The target in this study is a protein from Chromatiaceae listed as DNA polymerase III subunit beta; the chain shown may be only one domain of it. Its sequence is: MGAAMTPDSLTLDAARRFLDTVASLYPFRQAWLFGSRARGDARPDSDLDIALLLKGPRGAFIPAKLALDDLAYDVLLETGIHIQPLPLWQDDWDLPETFPNPALIAAIRREGVPL

The binder is a minibinder of 86 residues, and the starting design reads: MKRRRFNYKVKLGDEAFYLEGEAPDPGEPFEVVLMPLEDDEPDEEKAYRFRARSIEHVLSTIKRIAEQMGAPDDDVTIELLEEIEE

Predicted starting complex, target first:
């Protein structure tokens, strides 16, 4: 894997493609890179974890997750980078104890990189 | 043409689902259907659909949902019900 194929440049391109597609269909206030790529301990084959703070009232997690996964699939076909989107709503962000996985919100607040 | 049909029962905490798909030749994309179970019966009216490129991709998607939802490992099961190659 050469410099032209480095995970950082490929992952940045994949993230941009994904966010452009999401923005046209599922409006969001903010996105963050999180997980191993935000911490700097990612392997080349690590997923690209992207949290999305969606606009509007809290929706159902599984259908939102699957809808975002479907959009991430187009990016996977184009780039070979597997994006793992995490849908969040403002109430999840403001009241993490009401989110099923509060530690995940805490991790994003601690180490998330704004996109 | 060789196709692999697969069915899984998936449990994420108190929620259960029936997952099915038919993978064509390796590497070709295919659609997966995930149906909530009500009284152990699939609810096709509430089915969710997503695309995948392999069975491994399907299983990975389910495991990531469980992880992001904070489901404890002992509350997550993915049981292969049937896999037929034809």
């Amino acid at each position: 894997m050469g410099a032209a194929m480095t995970p950082d440049s490929l992952t940045l391109d994949a993230a941009r493609r994904f966010l452009d597609t999401v923005a046209s269909l599922y409006p969001f206030r903010q996105a963050w890179l999180f997980g191993s790529r935000a911490r700097g301990d990612a392997r080349p084959d690590s997923d690209l974890d992207i949290a999305l703070l969606l606009k509007g009232p809290r929706g159902a997690f599984i259908p939102a997750k699957l809808a975002l996964d479907d959009l991430a699939y187009d990016v996977l076909l184009e780039t070979g980078i597997h994006i793992q989107p995490l849908p969040l709503w403002q109430d999840d962000w403001d009241l993490p104890e009401t989110f099923p996985n509060p530690a995940l919100i805490a991790a994003i607040r601690r180490e998330g990189v704004p996109l | 043409m060789k196709r692999r049909r697969f069915n899984y029962k998936v449990k994420l905490g108190d929620e259960a689902f029936y997952l099915e798909g038919e993978a064509p030749d390796p590497g070709e994309p295919f659609e997966v259907v995930l149906m909530p179970l009500e009284d152990d019966e699939p609810d096709e009216e509430k089915a969710y659909r997503f695309r995948a490129r392999s069975i491994e991709h399907v299983l990975s998607t389910i495991k990531r949902i469980a992880e992001q939802m904070g489901a404890p490992d002992d509350d997550v099961t993915i049981e292969l019900l049937e896999e037929i190659e034809e």

Everything here, the structures as well as the outcomes, is computed by a model that scores interfaces; nothing has been measured.

In the modelled complex, the binder lays its first helix and the face of its sheet against a mostly greasy patch of the target. At the centre are the target's F61, I62, P63 and L66. The binder's F17, on strand 2, covers I62, while Y48 and F50, on strand 4, reach I62, P63 and L66. From helix 1, I65 sits over I62, K65 and L66, and M69 rests on F61 and I62. Around this core the contacts turn polar. The binder's R51 forms salt bridges with the target's D70 and D74 and lies against Y73, which P29, R53 and H57 also touch. At the other edge, the binder's R64 pairs with D47, and Q68 hydrogen-bonds to K65 and to the backbone of P85. The backbone of the binder's E67 bonds to N101. This design is the first incumbent, against which replacements are judged.

The first variant carries Y48F, on strand 4. Predicted binding is essentially unchanged, and the incumbent stays. Y48 lies on the target's I62, P63 and L66, and F48 covers the same three residues. The two side chains differ only by a hydroxyl, so the likely reading is that the aromatic ring does the work here.

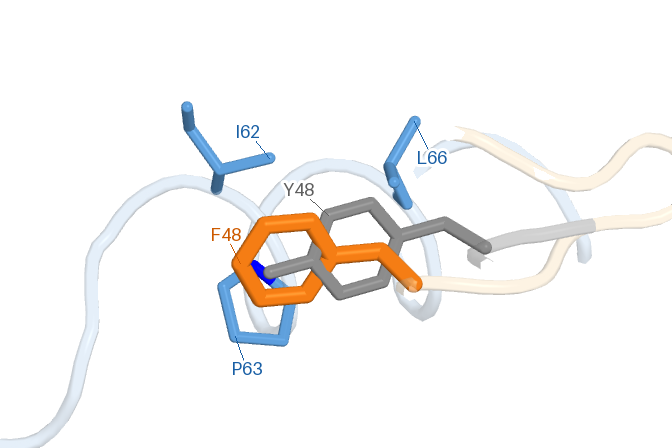
Y48F beside the target's I62, P63 and L66, with the old side chain in gray, the new one in orange and the target in blue. Throughout, dashed lines are the polar contacts of just the one model drawn; a bond that most other predictions lack is treated as absent in the text.

The next variant pairs H57N with I65T, both on helix 1. It is inferior by the score and is set aside. H57 touches the target's Y73, but N57 makes no lasting contact. I65 covers I62, K65 and L66, whereas T65 reaches only F61 and K65, and the whole binder shifts its position. Threonine is more polar than isoleucine, which probably suits this greasy patch less well, though the two replacements cannot be separated.

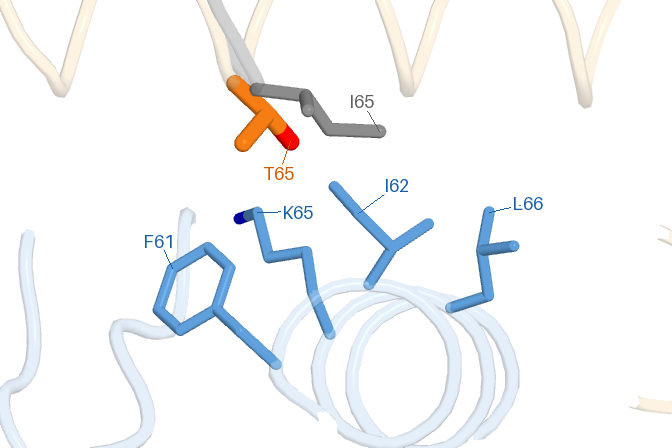
I65T near the target's F61, I62, K65 and L66.

Another variant joins F17Y, on strand 2, to R51Y, on strand 4. By the score it is level with the incumbent, which remains in place. Y17 still rests on the target's I62. R51 gives up far more: its salt bridges with D70 and D74 and its contact with Y73 disappear, and Y51 only grazes D70. Perhaps the charge pairs add little to the prediction, or perhaps F17Y offsets their loss; the contacts do not say which.

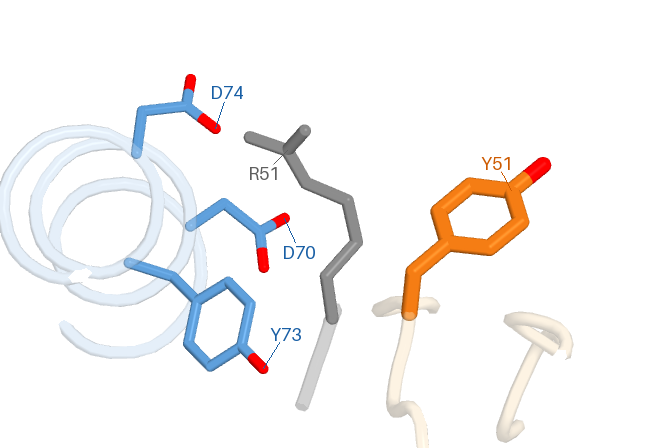
R51Y facing the target's D70, Y73 and D74.

E15K, on strand 2, now comes together with R64L, on helix 1. The variant underperforms in silico, and neither replacement is kept. E15 has only a marginal contact with the target's I62, and K15 has none. R64 pairs with D47 and lies on Q84; L64 touches K65 and Q84 but, being uncharged, cannot pair with the aspartate. Nearby, the binder's Q68 also loses its hydrogen bonds to K65 and to the backbone of P85. The lost charge is a plausible cause, with E15K as a possible contributor.

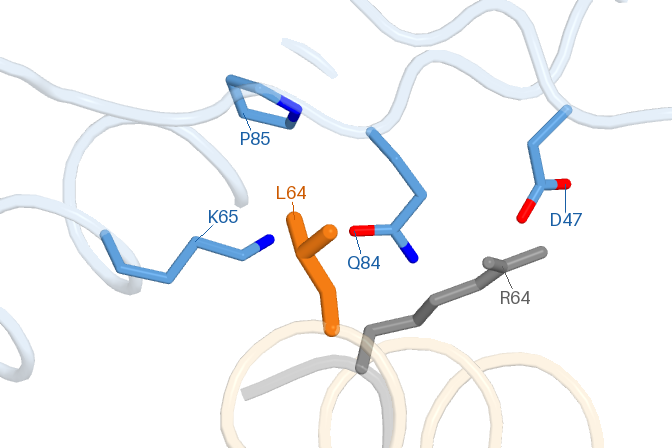
R64L among the target's D47, K65, Q84 and P85.

Two positions on helix 1 change next: R64K and M69L. Predicted binding is stronger, and this variant becomes the incumbent. K64 keeps the contact with the target's Q84 but not the salt bridge with D47. M69 lies on F61 and I62, while L69 lies on F61 and P100. Leucine keeps a greasy side chain against greasy neighbours, which may help, but the pair shares the credit.

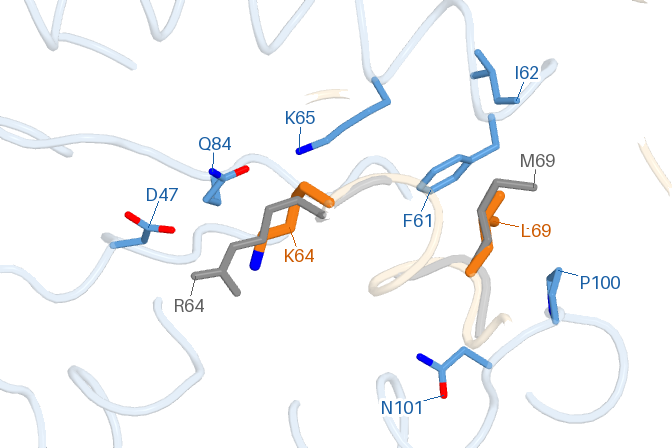
M69L and R64K, with the target's D47, F61, I62, K65, Q84, P100 and N101 nearby.

F17E and Q68R follow as a pair, on strand 2 and helix 1. The variant is far inferior by the score, so the incumbent holds. F17 rests on the target's I62, and E17 makes no steady contact. Q68 hydrogen-bonds to K65 and to the backbone of P85; R68 loses both bonds and lies instead on F61, L86, F99 and P100. A charged glutamate is a poor match for isoleucine, which probably accounts for part of the drop, but the share owed to Q68R is unknown.

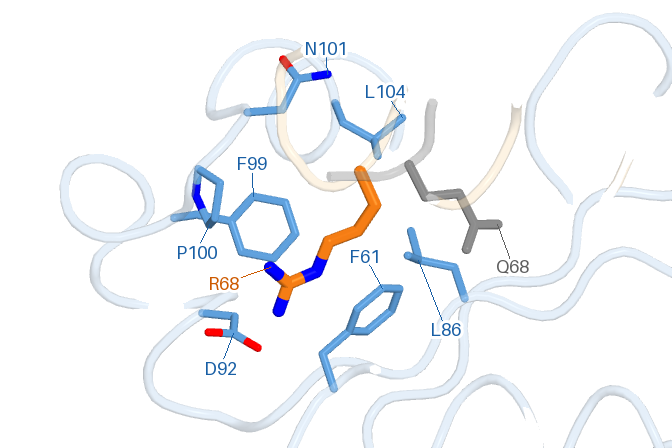
Q68R and the target's F61, L86, D92, F99, P100, N101 and L104.

In the following variant, L12V on strand 1 accompanies K64F on helix 1. It falls far below the incumbent in silico and is dropped. L12 only brushes the target's I62, and K64 lies on Q84. With both replacements in place, the model no longer settles on a trustworthy arrangement, so the new contacts cannot be read. Exchanging a charged lysine for a bulky aromatic ring is the more drastic change, but its blame is unproven.

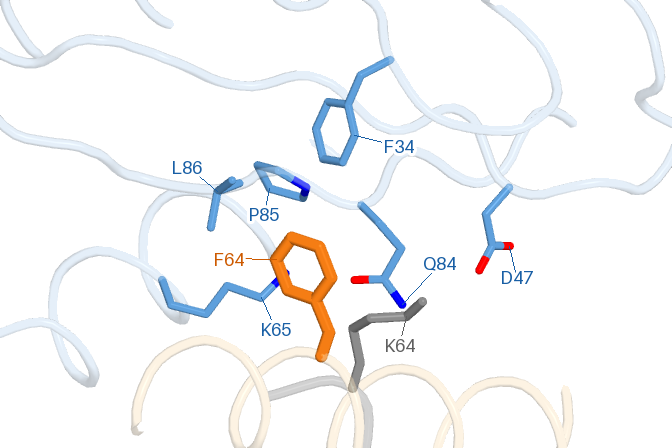
K64F in the region of the target's F34, D47, K65, Q84, P85 and L86.

G27D, in a loop, is combined with E67L, on helix 1. This variant outperforms the incumbent in silico and takes its place. Neither D27 nor the glycine before it touches the target steadily. At position 67 the backbone bond to the target's N101 survives the change of side chain. Elsewhere, the binder's L12 and L69 gain contact with I62 while I65 loses it. These small exchanges do not clearly explain the gain.

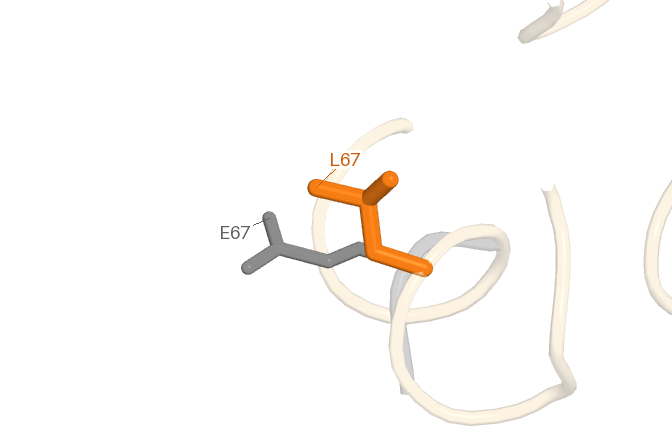
E67L on helix 1, with no target residue close enough to be drawn.

I65V, on helix 1, is tried by itself. The result is a tie, and the incumbent keeps isoleucine. I65 touches the target's K65 and L66; V65 touches I62 and K65. Valine is slightly smaller but just as greasy, which fits the lack of any clear change.

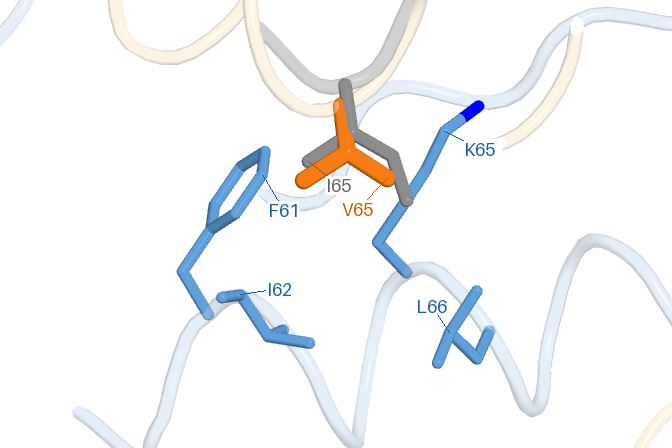
I65V against the target's F61, I62, K65 and L66.

Another single replacement, L69F, alters the same helix. Predicted binding is far weaker, and L69 stays. L69 lies on the target's F61, I62 and P100, and F69 keeps the first two but loses P100. The binder's Q68 also lets go of L104. Since phenylalanine is greasy too, its larger size is the likelier problem, and here no second replacement clouds the comparison.

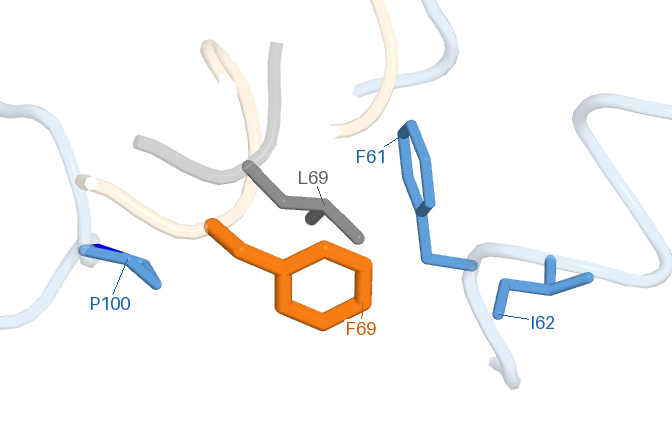
L69F next to the target's F61, I62 and P100.

A71I, also made alone, lies in the loop after helix 1. It is superior by the score, and the variant becomes the incumbent. Neither alanine nor isoleucine touches the target at this position. Farther off, the binder's R53 gains contact with L76 and I65 regains I62, while L12 and L69 lose I62. The gain belongs to A71I, but the contacts leave its cause open.

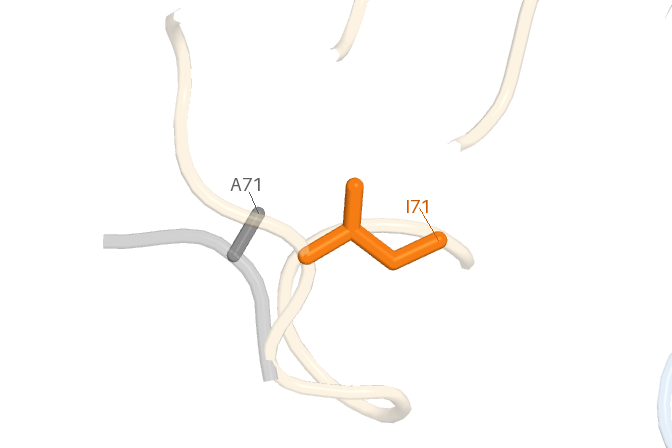
A71I in its loop, with no target residue close enough to be drawn.

I62M changes the binder's own I62, on helix 1, not the target residue of the same number. The score barely moves, and the incumbent is retained. Neither side chain makes a steady contact with the target, and no other contact changes, in keeping with the flat result.

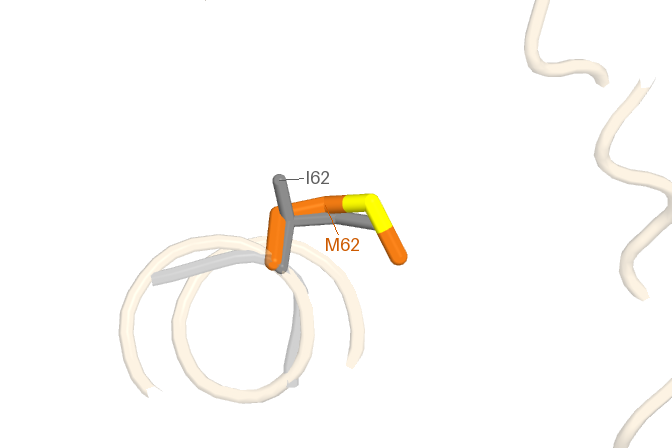
The binder's I62M, with no target residue close enough to be drawn.

L67E, on helix 1, restores the glutamate of the starting design and is joined by E85D, on strand 5. Predicted binding is weaker, and both replacements are discarded. Position 67 keeps its backbone bond to the target's N101, and position 85 makes no steady contact either way. Elsewhere, the binder's K64 loses a salt bridge with D49, R53 loses L76, and Q68 exchanges its contact with L104 for a hydrogen bond to K65. The lost charge pair may matter, but neither replacement can be singled out.

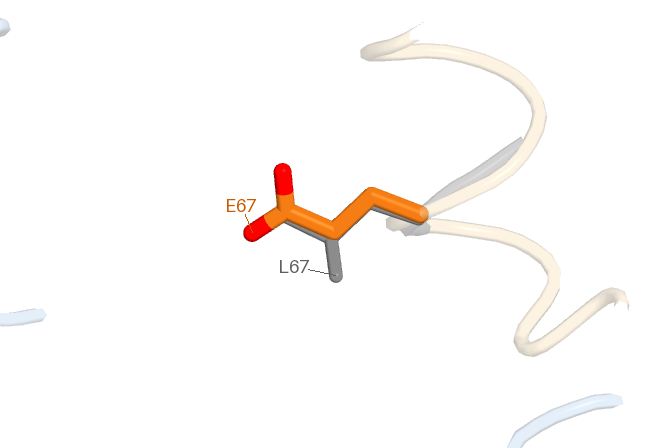
L67E on helix 1, with no target residue close enough to be drawn.

P29K, in a loop, is made together with F50M, on strand 4. The variant underperforms the incumbent by a wide margin in silico and is rejected. K29 still lies against the target's Y73, as P29 does. F50 rests firmly on L66, whereas M50 has only slight contact with L66 and D70. The lost aromatic contact is the more visible damage, though P29K may add to it.

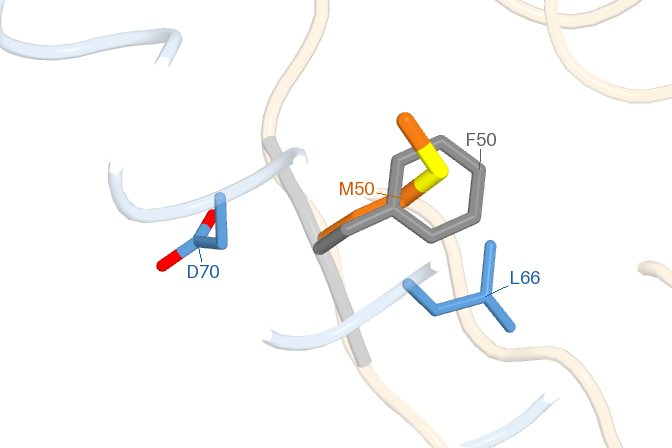
F50M close to the target's L66 and D70.

F17Y and I65V, each seen before in other settings, now appear together. Predicted binding is much weaker, and the incumbent stands. Y17 still touches the target's I62, but V65 trades I62 and L66 for F61. The binder also shifts, with P29 leaving Y73 and Y48 leaving L66. Earlier, neither replacement did visible harm, F17Y beside R51Y and I65V alone. The combination may therefore be the trouble, although the incumbent has changed since then.

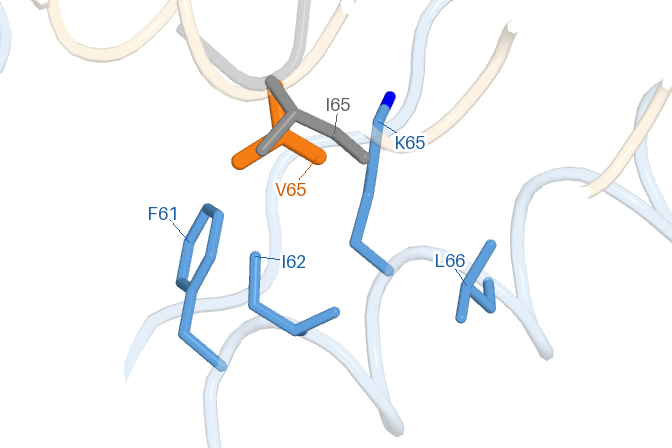
I65V, this time paired with F17Y, near the target's F61, I62, K65 and L66.

I65W, on helix 1, is combined with G70T, in the loop that follows. It is far inferior by the score, and the incumbent is unchanged. I65 covers the target's I62, K65 and L66, and G70 lies at the margin of N101. For the variant, the model gives no placement firm enough to interpret. Tryptophan is much larger than isoleucine and may not fit, but G70T could also contribute.

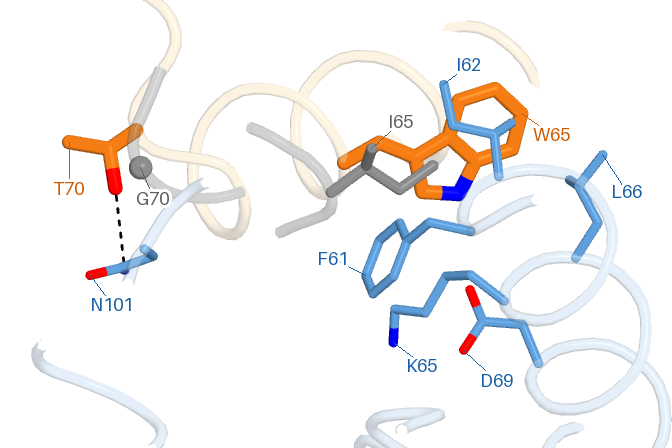
I65W and G70T, with the target's F61, I62, K65, L66, D69 and N101 nearby.

The best design overall is therefore the incumbent established by A71I. It also carries R64K, M69L, G27D and E67L, and its predicted binding is far stronger than that of the starting design. Its sequence is: MKRRRFNYKVKLGDEAFYLEGEAPDPDEPFEVVLMPLEDDEPDEEKAYRFRARSIEHVLSTIKKIALQLGIPDDDVTIELLEEIEE

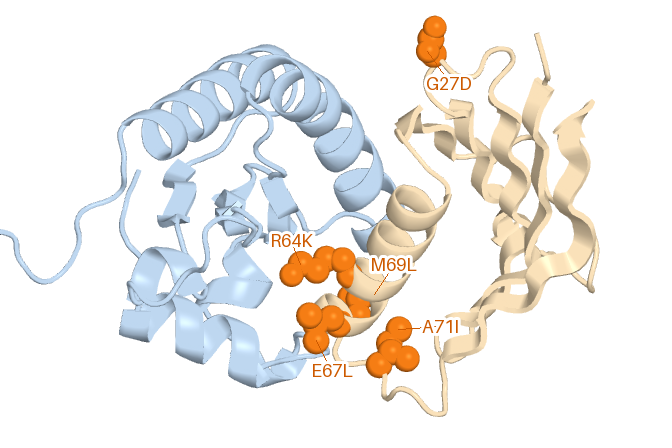
The whole final complex, with the target in pale blue, the binder in pale orange and the side chains that differ from the start as orange spheres.

What this target wants, as far as the predictions show, is a greasy, well-fitted surface over F61, I62, P63 and L66. Binder positions 17, 48, 50, 65 and 69 supply it. Position 48 needs an aromatic ring, with or without its hydroxyl. Phenylalanine is the safe choice at 17 and 50, since glutamate at 17 and methionine at 50 both appear in variants that lose heavily. Position 65 favors isoleucine; valine alone is tolerated, while threonine and tryptophan fall behind in pairs. At 69 leucine is favored, and phenylalanine is clearly penalized.

Around that core, polar side chains suit the edges. Lysine at 64 can reach the target's acidic D49, and leucine and phenylalanine there occur only in losing pairs. Glutamine at 68 bonds to the backbone of P85, and arginine is a doubtful substitute. R51 pairs with D70 and D74, yet its loss alongside F17Y costs nothing visible, so its value is uncertain. Leucine at 67 and isoleucine at 71 are favored without touching the target through their side chains, the first only on evidence from pairs. What the predictions advise against is charge over the greasy centre, oversized side chains on helix 1, and the assumption that two changes harmless in one setting will stay harmless together.